# A minibinder against a phosphate acyltransferase from Eubacteriales

Target sequence, possibly one domain of the enzyme: MVVALNLVKKGEADAFVSAGSTGAVLVGGQLIVGRIKGIDRPPLAPAIPTAKGPALLVDCGANVDARPDHLVKFAKMGSIYMENVMGIKNPKVAIVNVGAEEEKGNALVKETFPLLKECKDINFIGSIEARDIPAGYADVIVCDAFVGNCILKMFEGVGLTLVSELKHSMLSTFKGKIGALLVKSSLKQVLKKYDASEYGGAPMIGLNGLVVKSHGSSDAKEIKNSIFQCISFVQADIPGKIRQSMITDK

Starting binder, 66 residues: DDDELLAKLDILVLKLVDKDADISDFKVKFDDDVEEDDEHVKRKARVFAPDGKQIGDLNLMFPKKN

Predicted complex (target, then binder):
Amino acid sequence: MVVALNLVKKGEADAFVSAGSTGAVLVGGQLIVGRIKGIDRPPLAPAIPTAKGPALLVDCGANVDARPDHLVKFAKMGSIYMENVMGIKNPKVAIVNVGAEEEKGNALVKETFPLLKECKDINFIGSIEARDIPAGYADVIVCDAFVGNCILKMFEGVGLTLVSELKHSMLSTFKGKIGALLVKSSLKQVLKKYDASEYGGAPMIGLNGLVVKSHGSSDAKEIKNSIFQCISFVQADIPGKIRQSMITDK
Amino acid sequence: DDDELLAKLDILVLKLVDKDADISDFKVKFDDDVEEDDEHVKRKARVFAPDGKQIGDLNLMFPKKN
């Protein structure tokens, strides 16, 4: 890990992907590759599949005690990433909240909301409740890592459980088995749409090079899509765009 | 099978040599060279654009079974 991260630091490599522990990847990325000047809390930002395409969940594992100024930077970095890597023009940015009204939420959300509303370089659409994330109402979903990790894991757990229960129900009868065979192709298309491996591993945004955390039980599809993500990141020069954003936002 | 091998990946390092290539349907081709140390099996691969031009180099590390 250390040798590979040093290649990224030296500019002899453009991106690093690891299936290793999240903690090791996060610490190694910050200590060896280094943070972009002005980014003191680089987030981990996996894509969540939605009915309208991928949404970037920022932060899901790095900063459980993030501050309002950190969340503003998450929004800006997430917007840059979604537009330039995922091709979502003018990405819709939302903050996770318990309701749509700006008066709702905890101290972090209440303090952050007006700061996001004043940002001219993002398309802030207000609050999003967690139940609305799978519908695709926002492209960049901003929260601290405690909230983000809970959302990600609940989404994954519900997805796995629901698919398992449907499969069991359909295969429990002979007619159900025949019906499953008849609709298999259509169901496979829906399942592919909601398959997180279609979007690759989770990038650590805000470093001087790209560091991607892949899932420890990744399949070949997730790895191939992580390669796509890495190439797109390099072609777009995401670290350069983030550096420029931090200079102009002084 | 290359897909089965990729699923066991521990570390991947990418160097891009063509920063303007179309990557909508890229292909990865493993080189024949294989290196090994105490912890990893190391391989190289190349990334090709849909038009067949090489766009990048990969260094891949796969864990040895303990």
């Amino acid at each position: 890990m250390v040798v590979a991260l040093n290649l990224v630091k030296k500019g002899e490599a453009d991106a690093f992907v690891s299936a290793g522990s999240t903690g090791a990847v996060l610490v190694g990325g910050q200590l060896i590759v280094g943070r972009i000047k002005g980014i003191d809390r680089p987030p981990l930002a996996p894509a969540i599949p939605t009915a309208k395409g991928p949404a970037l969940l920022v932060d899901c594992g790095a900063n459980v005690d993030a501050r309002p100024d950190h969340l503003v930077k998450f929004a800006k970095m997430g917007s840059i990433y979604m537009e330039n890597v995922m091709g979502i023009k003018n990405p819709k940015v939302a903050i996770v909240n318990v309701g749509a009204e700006e008066e709702k939420g905890n101290a972090l959300v209440k303090e952050t909301f007006p700061l996001l509303k004043e940002c001219k370089d993002i398309n802030f659409i207000g609050s999003i409740e967690a139940r609305d994330i799978p519908a695709g109402y926002a492209d960049v979903i901003v929260c601290d890592a405690f909230v983000g990790n809970c959302i990600l894991k609940m989404f994954e757990g519900v997805g796995l459980t629901l698919v398992s229960e449907l499969k069991h129900s359909m295969l429990s009868t002979f007619k159900g088995k025949i019906g499953a065979l008849l609709v298999k192709s259509s169901l496979k298309q829906v399942l592919k749409k909601y398959d997180a491996s279609e979007y690759g591993g989770a990038p650590m945004i805000g470093l001087n090079g790209l560091v991607v955390k892949s899932h420890g039980s990744s399949d070949a599809k997730e790895i191939k899509n992580s390669i796509f993500q890495c190439i797109s990141f390099v072609q777009a020069d995401i670290p350069g765009k983030i550096r420029q954003s931090m200079i102009t936002d002084k | 099978d290359d897909d089965e091998l990729l699923a066991k990946l521990d570390i991947l390092v990418l160097k891009l040599v063509d920063k303007d290539a179309d990557i909508s349907d890229f292909k990865v081709k493993f080189d024949d060279d294989v290196e090994e140390d105490d912890e990893h099996v190391k391989r190289k691969a190349r990334v090709f654009a849909p038009d067949g031009k090489q766009i990048g180099d990969l260094n891949l590390m796969f864990p040895k079974k303990n």

The site combined a target strand, Asp14 to Ser18, with a helix running from about Ala220 to Gln235. The binder's first strand lay along the target strand, hydrogen-bonded backbone to backbone. Its first helix met target Asp219, Ala220 and Lys224, while its loop residues Ile23 and Phe26 rested against target Phe228.

All structures and outcomes were computed, with no experimental measurement. Each candidate was made from and compared with the reference, the best design up to that point.

## The first helix and the paired strand

The first candidate changed alanine 7 to isoleucine and lysine 19 to arginine, and predicted affinity decreased. Binder Ala7 had sat against target Asp219, while Lys19 only grazed target Asp14, Val234 and Gln235. The candidate could not be placed reliably on the target. Isoleucine may have crowded a close approach, but the edits were not tested separately.

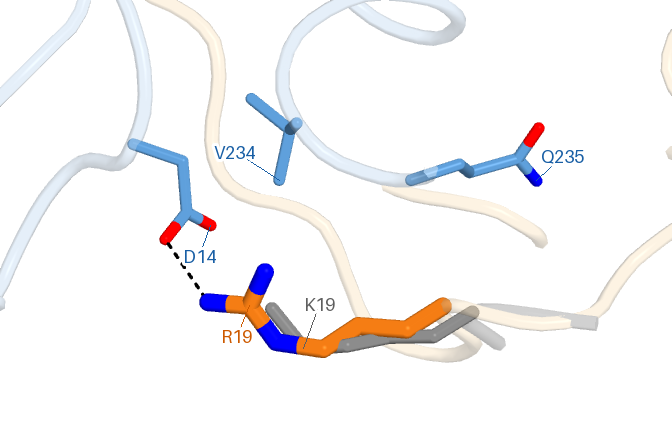
Binder lysine 19 to arginine near target Asp14, Val234 and Gln235, with the old side chain gray, the new one orange and target residues blue. Throughout, dashed lines are the polar contacts of just the one model drawn; the discussion ignores those that don't recur across predictions.

Changing aspartate 10 to glutamate was computed to be strongly unfavorable. Binder Asp10 had hydrogen-bonded to target Ser18 and paired with the backbone of target Ala19. No dependable pose emerged, and the old contacts did not explain so large an effect from one extra methylene group.

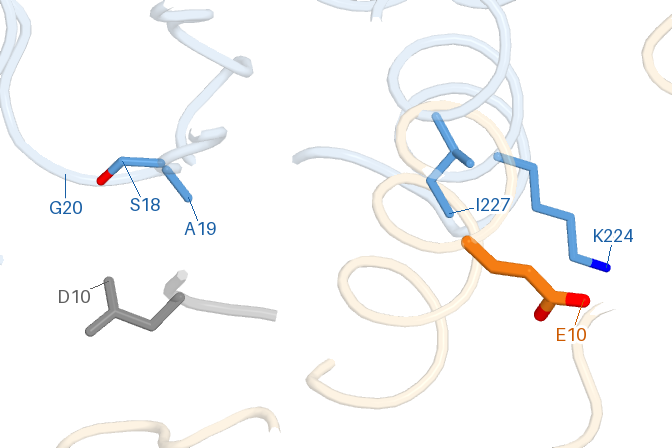
Binder aspartate 10 to glutamate, overlaid on the reference pose near target Ser18, Ala19 and Gly20.

Isoleucine 11 to leucine was predicted to be highly deleterious. Binder Ile11 had packed against target Met1 and Phe16, whereas the new complex was too uncertain to interpret. The two side chains are equal in size, so shape may have mattered: isoleucine branches at the beta carbon, which suits a strand.

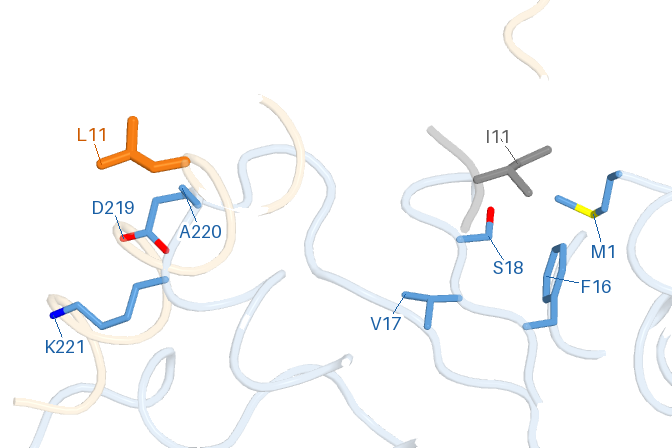
Binder isoleucine 11 to leucine, overlaid on the reference pose near target Met1 and Phe16.

With leucine 14 changed to aspartate, predicted affinity fell sharply. Binder Leu14 had paired with the backbone of target Asp14 and Ala15, and nestled against target Ala15, Cys230 and Ile231. The candidate had no reliable pose, plausibly because burying a charge in this nonpolar patch would be costly.

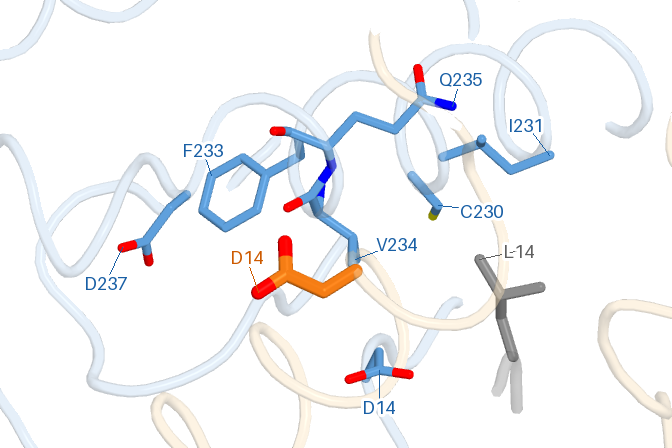
Binder leucine 14 to aspartate, overlaid on the reference pose near target Cys230, Ile231 and Val234.

## Along the target helix

Leucine 9 to valine was predicted to be beneficial, and this candidate became the reference. Both side chains touched target Ile223. Nearby, binder Leu6 shifted from target Ala220 to Ile223, and binder Ala7 gained contact with Ala220. The shorter side chain may have let the binder's helix settle more comfortably.

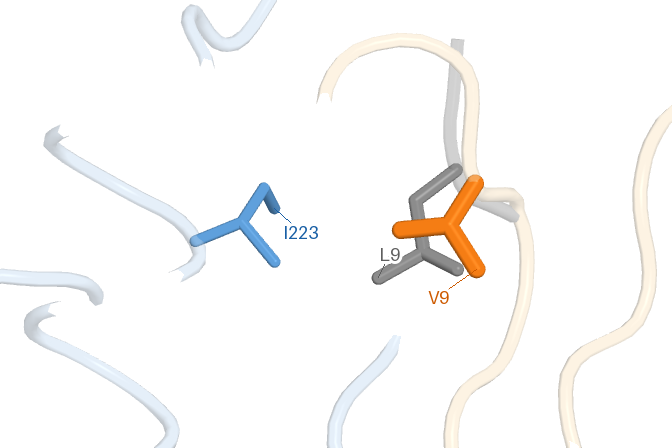
Binder leucine 9 to valine beside target Ile223.

Isoleucine 23 to proline caused a large decrease in predicted affinity. Binder Ile23 had covered target Phe228, Ile231 and Ser232, and with proline the pose became uncertain. Proline offers less nonpolar reach and restricts the backbone, either of which could have unsettled this loop.

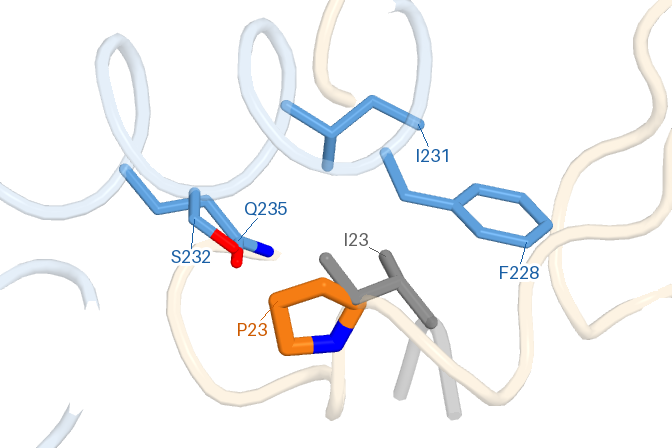
Binder isoleucine 23 to proline near target Phe228, Ile231 and Ser232.

The next edit, valine 28 to tryptophan, was computed to be unfavorable. Binder Val28, in the second strand, had only brushed target Ile227. Tryptophan reached target Lys224, but binder Phe26 lost its own contact with that lysine, while binder Asp10 regained a hydrogen bond to target Ser18. The large ring seemed to displace existing packing.

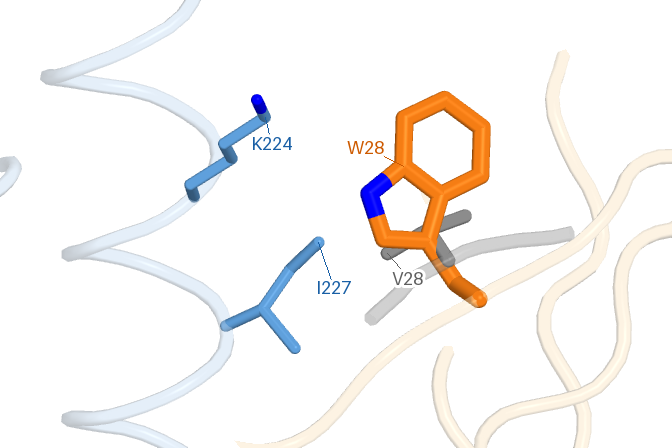
Binder valine 28 to tryptophan near target Lys224 and Ile227.

## The strand and its surroundings

Changing lysine 15 to tryptophan together with leucine 58 to tryptophan was predicted to be severely deleterious. Binder Lys15 had formed a salt bridge with target Asp14, hydrogen-bonded to the backbone of target Gly11 and touched target Glu12 and Ala13. Binder Leu58, in the fourth strand, had scarcely reached target Ile227. No trustworthy pose remained, and either the lost charge or the added bulk could have been responsible.

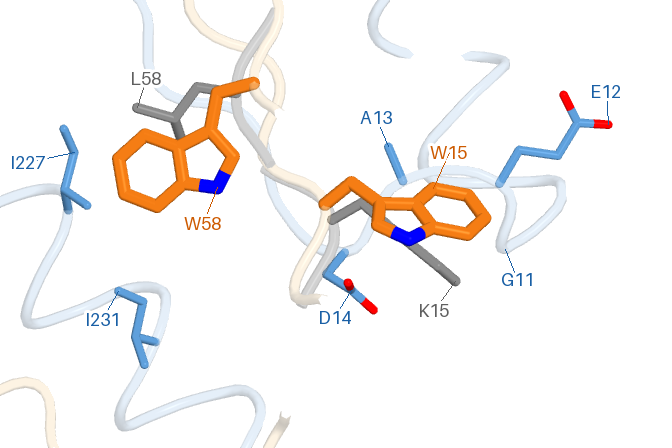
Binder lysine 15 and leucine 58, each changed to tryptophan, with target Gly11, Asp14 and Ile227.

Alanine 7 to glycine was predicted to be neutral, and the reference was kept. Alanine had packed against target Asp219 and Ala220, whereas glycine only skimmed these and target Ser218 and Ile223. The methyl group apparently contributed little.

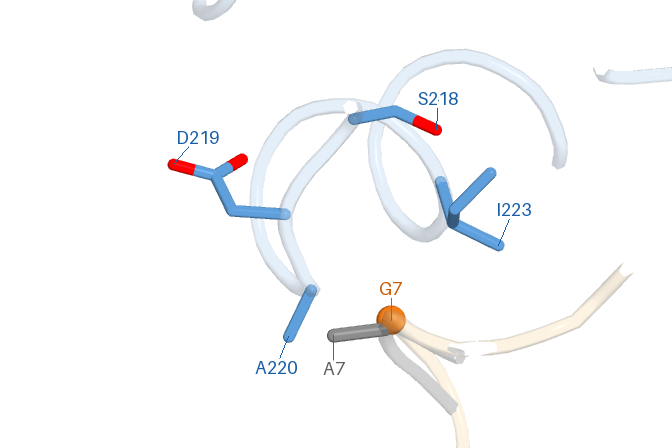
Binder alanine 7 to glycine near target Ser218, Asp219, Ala220 and Ile223.

When valine 13 to alanine was combined with leucine 14 to lysine, predicted affinity dropped steeply. Binder Val13 had contacted target Ala4 and Ala13, and binder Leu14 had occupied the patch at target Cys230 and Ile231. The candidate lacked a credible pose. As with aspartate, a charge at position 14 was a likely liability, though trimming Val13 may also have mattered.

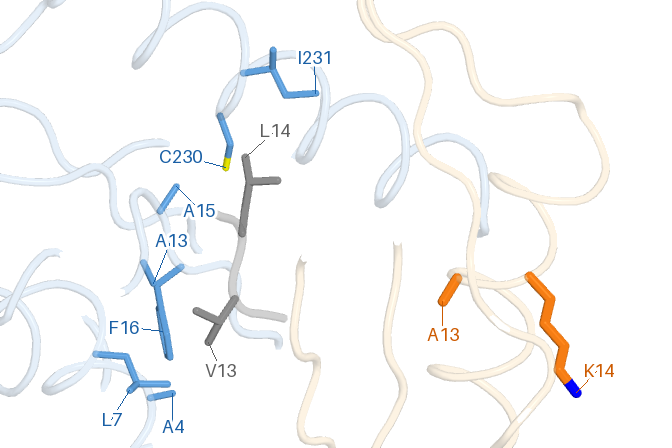
Binder valine 13 to alanine and leucine 14 to lysine, overlaid on the reference pose near target Ala4, Ala13, Cys230 and Ile231.

Aspartate 10 to phenylalanine, paired with leucine 58 to tyrosine, was computed to be very unfavorable. Binder Asp10 had made a backbone pairing with target Ala19, and Leu58 had lain at the fringe near target Ile227. Either ring might have disturbed the interface or the binder's fold, but the pose was too uncertain to tell.

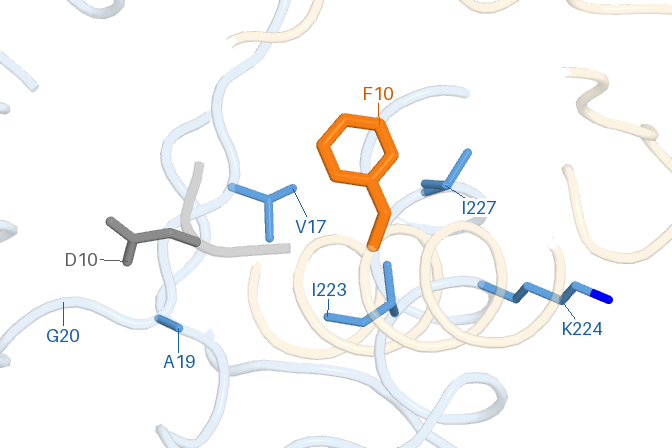
Binder aspartate 10 to phenylalanine, overlaid on the reference pose near target Ala19, Gly20 and Ile223.

Lysine 15 to arginine with leucine 58 to lysine also greatly decreased predicted affinity, leaving no dependable pose. Arginine retained the charge that binder Lys15 had offered target Asp14, so charge loss could not explain this result. All three candidates that altered binder Leu58 fared poorly despite its marginal target contact. It may have supported the binder's core, although it was never edited alone.

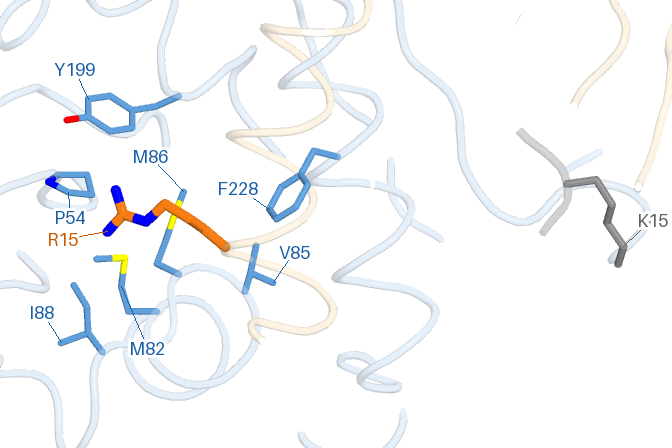
Binder lysine 15 to arginine, overlaid on the reference pose, with target Pro54, Met82, Tyr199 and Phe228 among the residues drawn.

## The two ends of the interface

The candidate carrying leucine 6 to aspartate and alanine 7 to valine was predicted to be strongly deleterious. Binder Leu6 had leaned on target Ile223 and Lys224, and Ala7 on target Asp219 and Ala220. The new arrangement could not be established. Aspartate removed a nonpolar surface, while valine, like isoleucine earlier, may have been too bulky at position 7.

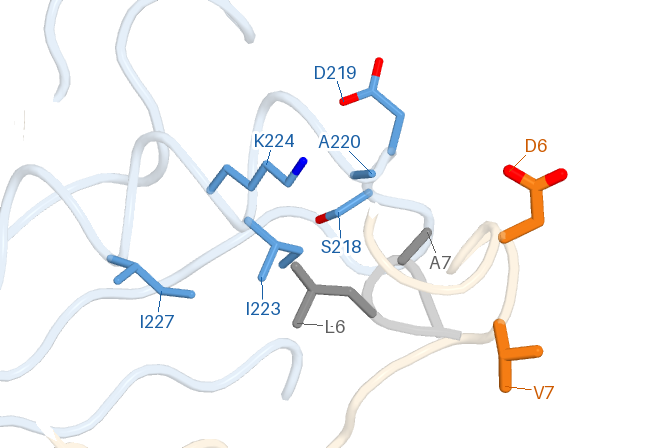
Binder leucine 6 to aspartate and alanine 7 to valine, overlaid on the reference pose near target Asp219, Ala220, Ile223 and Lys224.

With glutamate 4 to aspartate and leucine 16 to valine, predicted affinity increased, and both edits passed into the reference. Binder position 4 had no persistent target contact before or after. Binder Val16 kept leucine's backbone hydrogen bond to target Asp14 and its packing against target Ile231 and Val234. Binder Leu14 lost its packing against target Ala15, and binder Lys15 lost touch with target Glu12. Valine's preference for strands may have helped, but the contacts did not explain the gain, and neither edit was isolated.

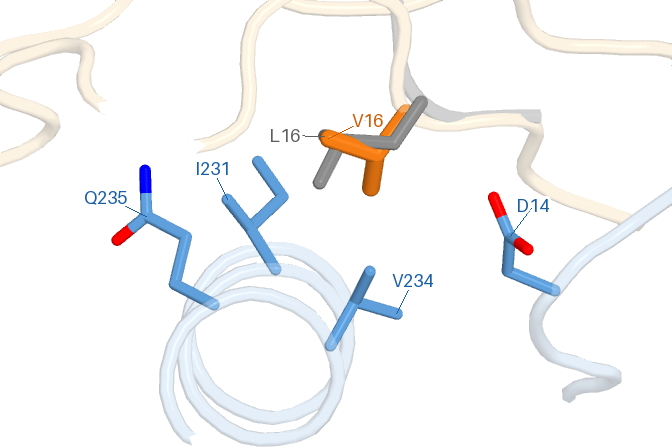
Binder leucine 16 to valine near target Asp14, Ile231 and Val234.

## The start of the strand and the loops

Aspartate 10 to glutamate together with aspartate 31 to phenylalanine was computed to be highly unfavorable. Binder Asp10 had paired with target Ala19, while Asp31, in a loop, had no lasting target contact. Without a reliable pose, this candidate alone could not distinguish their effects.

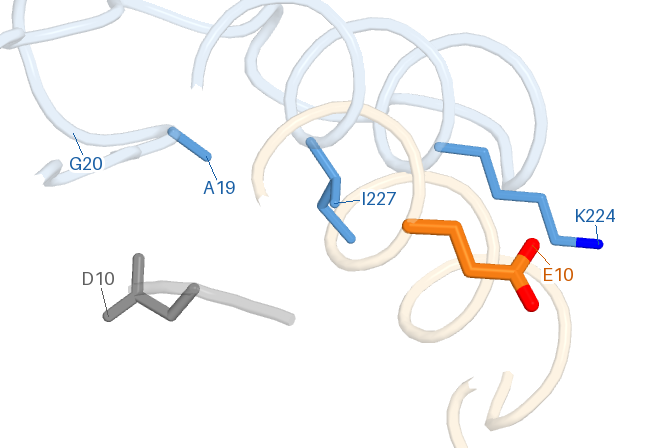
Binder aspartate 10 to glutamate, overlaid on the reference pose near target Ala19, Gly20, Lys224 and Ile227.

Made alone on this reference, aspartate 10 to glutamate was predicted to be neutral and was not adopted. Binder Glu10 preserved the backbone pairing with target Ala19. This implicated Phe31, alone or in combination, in the preceding loss. The same glutamate edit had been strongly unfavorable in the starting design, so its computed effect seemed to depend on the surrounding sequence.

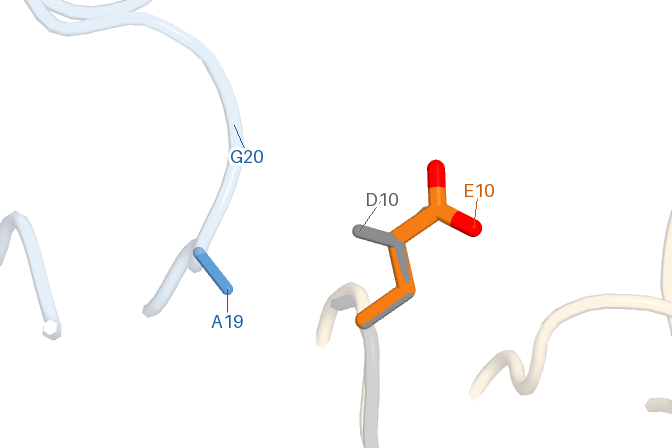
Binder aspartate 10 to glutamate beside target Ala19 and Gly20.

Combining aspartate 10 to glutamate with isoleucine 23 to proline lowered predicted affinity greatly. Neither the pairing with target Ala19 nor the packing over target Phe228, Ile231 and Ser232 could be confirmed. Proline was the likelier cause, since it had been deleterious alone and glutamate was tolerated in this reference.

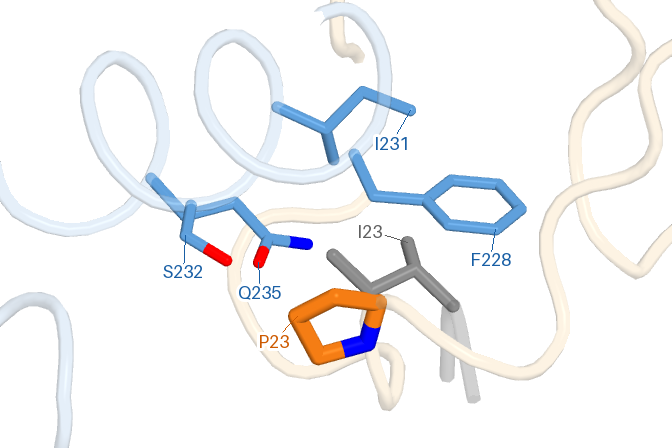
Binder isoleucine 23 to proline, with target Phe228, Ile231, Ser232 and Gln235.

## The final design and its site

The best design carried glutamate 4 to aspartate, leucine 9 to valine and leucine 16 to valine. Its predicted affinity was far above that of the starting binder, and its interface was modelled with confidence.

Final sequence: DDDDLLAKVDILVLKVVDKDADISDFKVKFDDDVEEDDEHVKRKARVFAPDGKQIGDLNLMFPKKN

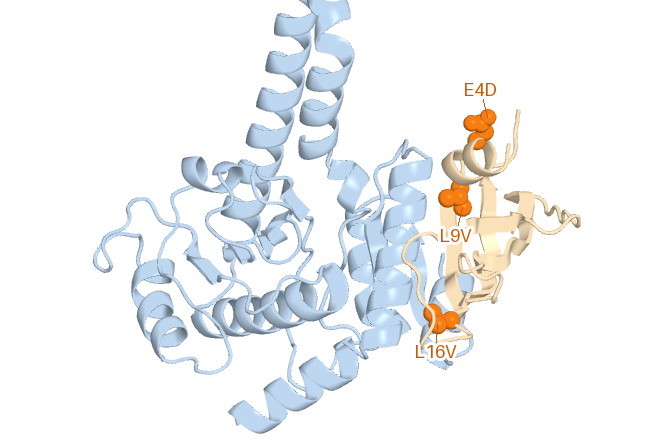
The final complex, with the target pale blue, the binder pale orange and the side chains that differ from the start as orange spheres.

The predictions favored a binder strand paired with target residues 14 to 19 and lined with nonpolar side chains: Ile11 against target Met1 and Phe16, Leu12 against Val17 and Ile227, Val13 against Ala4 and Ala13, and Leu14 against Cys230 and Ile231. Binder Lys15 supplied a positive charge for target Asp14. Along the target helix, the preferred design used binder Leu6 beside a small residue at 7, compact valines at 9 and 16, and Ile23 and Phe26 over target Phe228. Of these, Leu12 and Phe26 were never varied.

The predictions argued against a charge at binder position 14, leucine at 11, proline at 23 and tryptophan at 28. On evidence from paired edits only, they also discouraged enlarging Ala7, placing phenylalanine at 31, and replacing Leu6, Lys15 or Leu58. Overall, they favored closely fitted aliphatic side chains around an intact strand pairing over added bulk.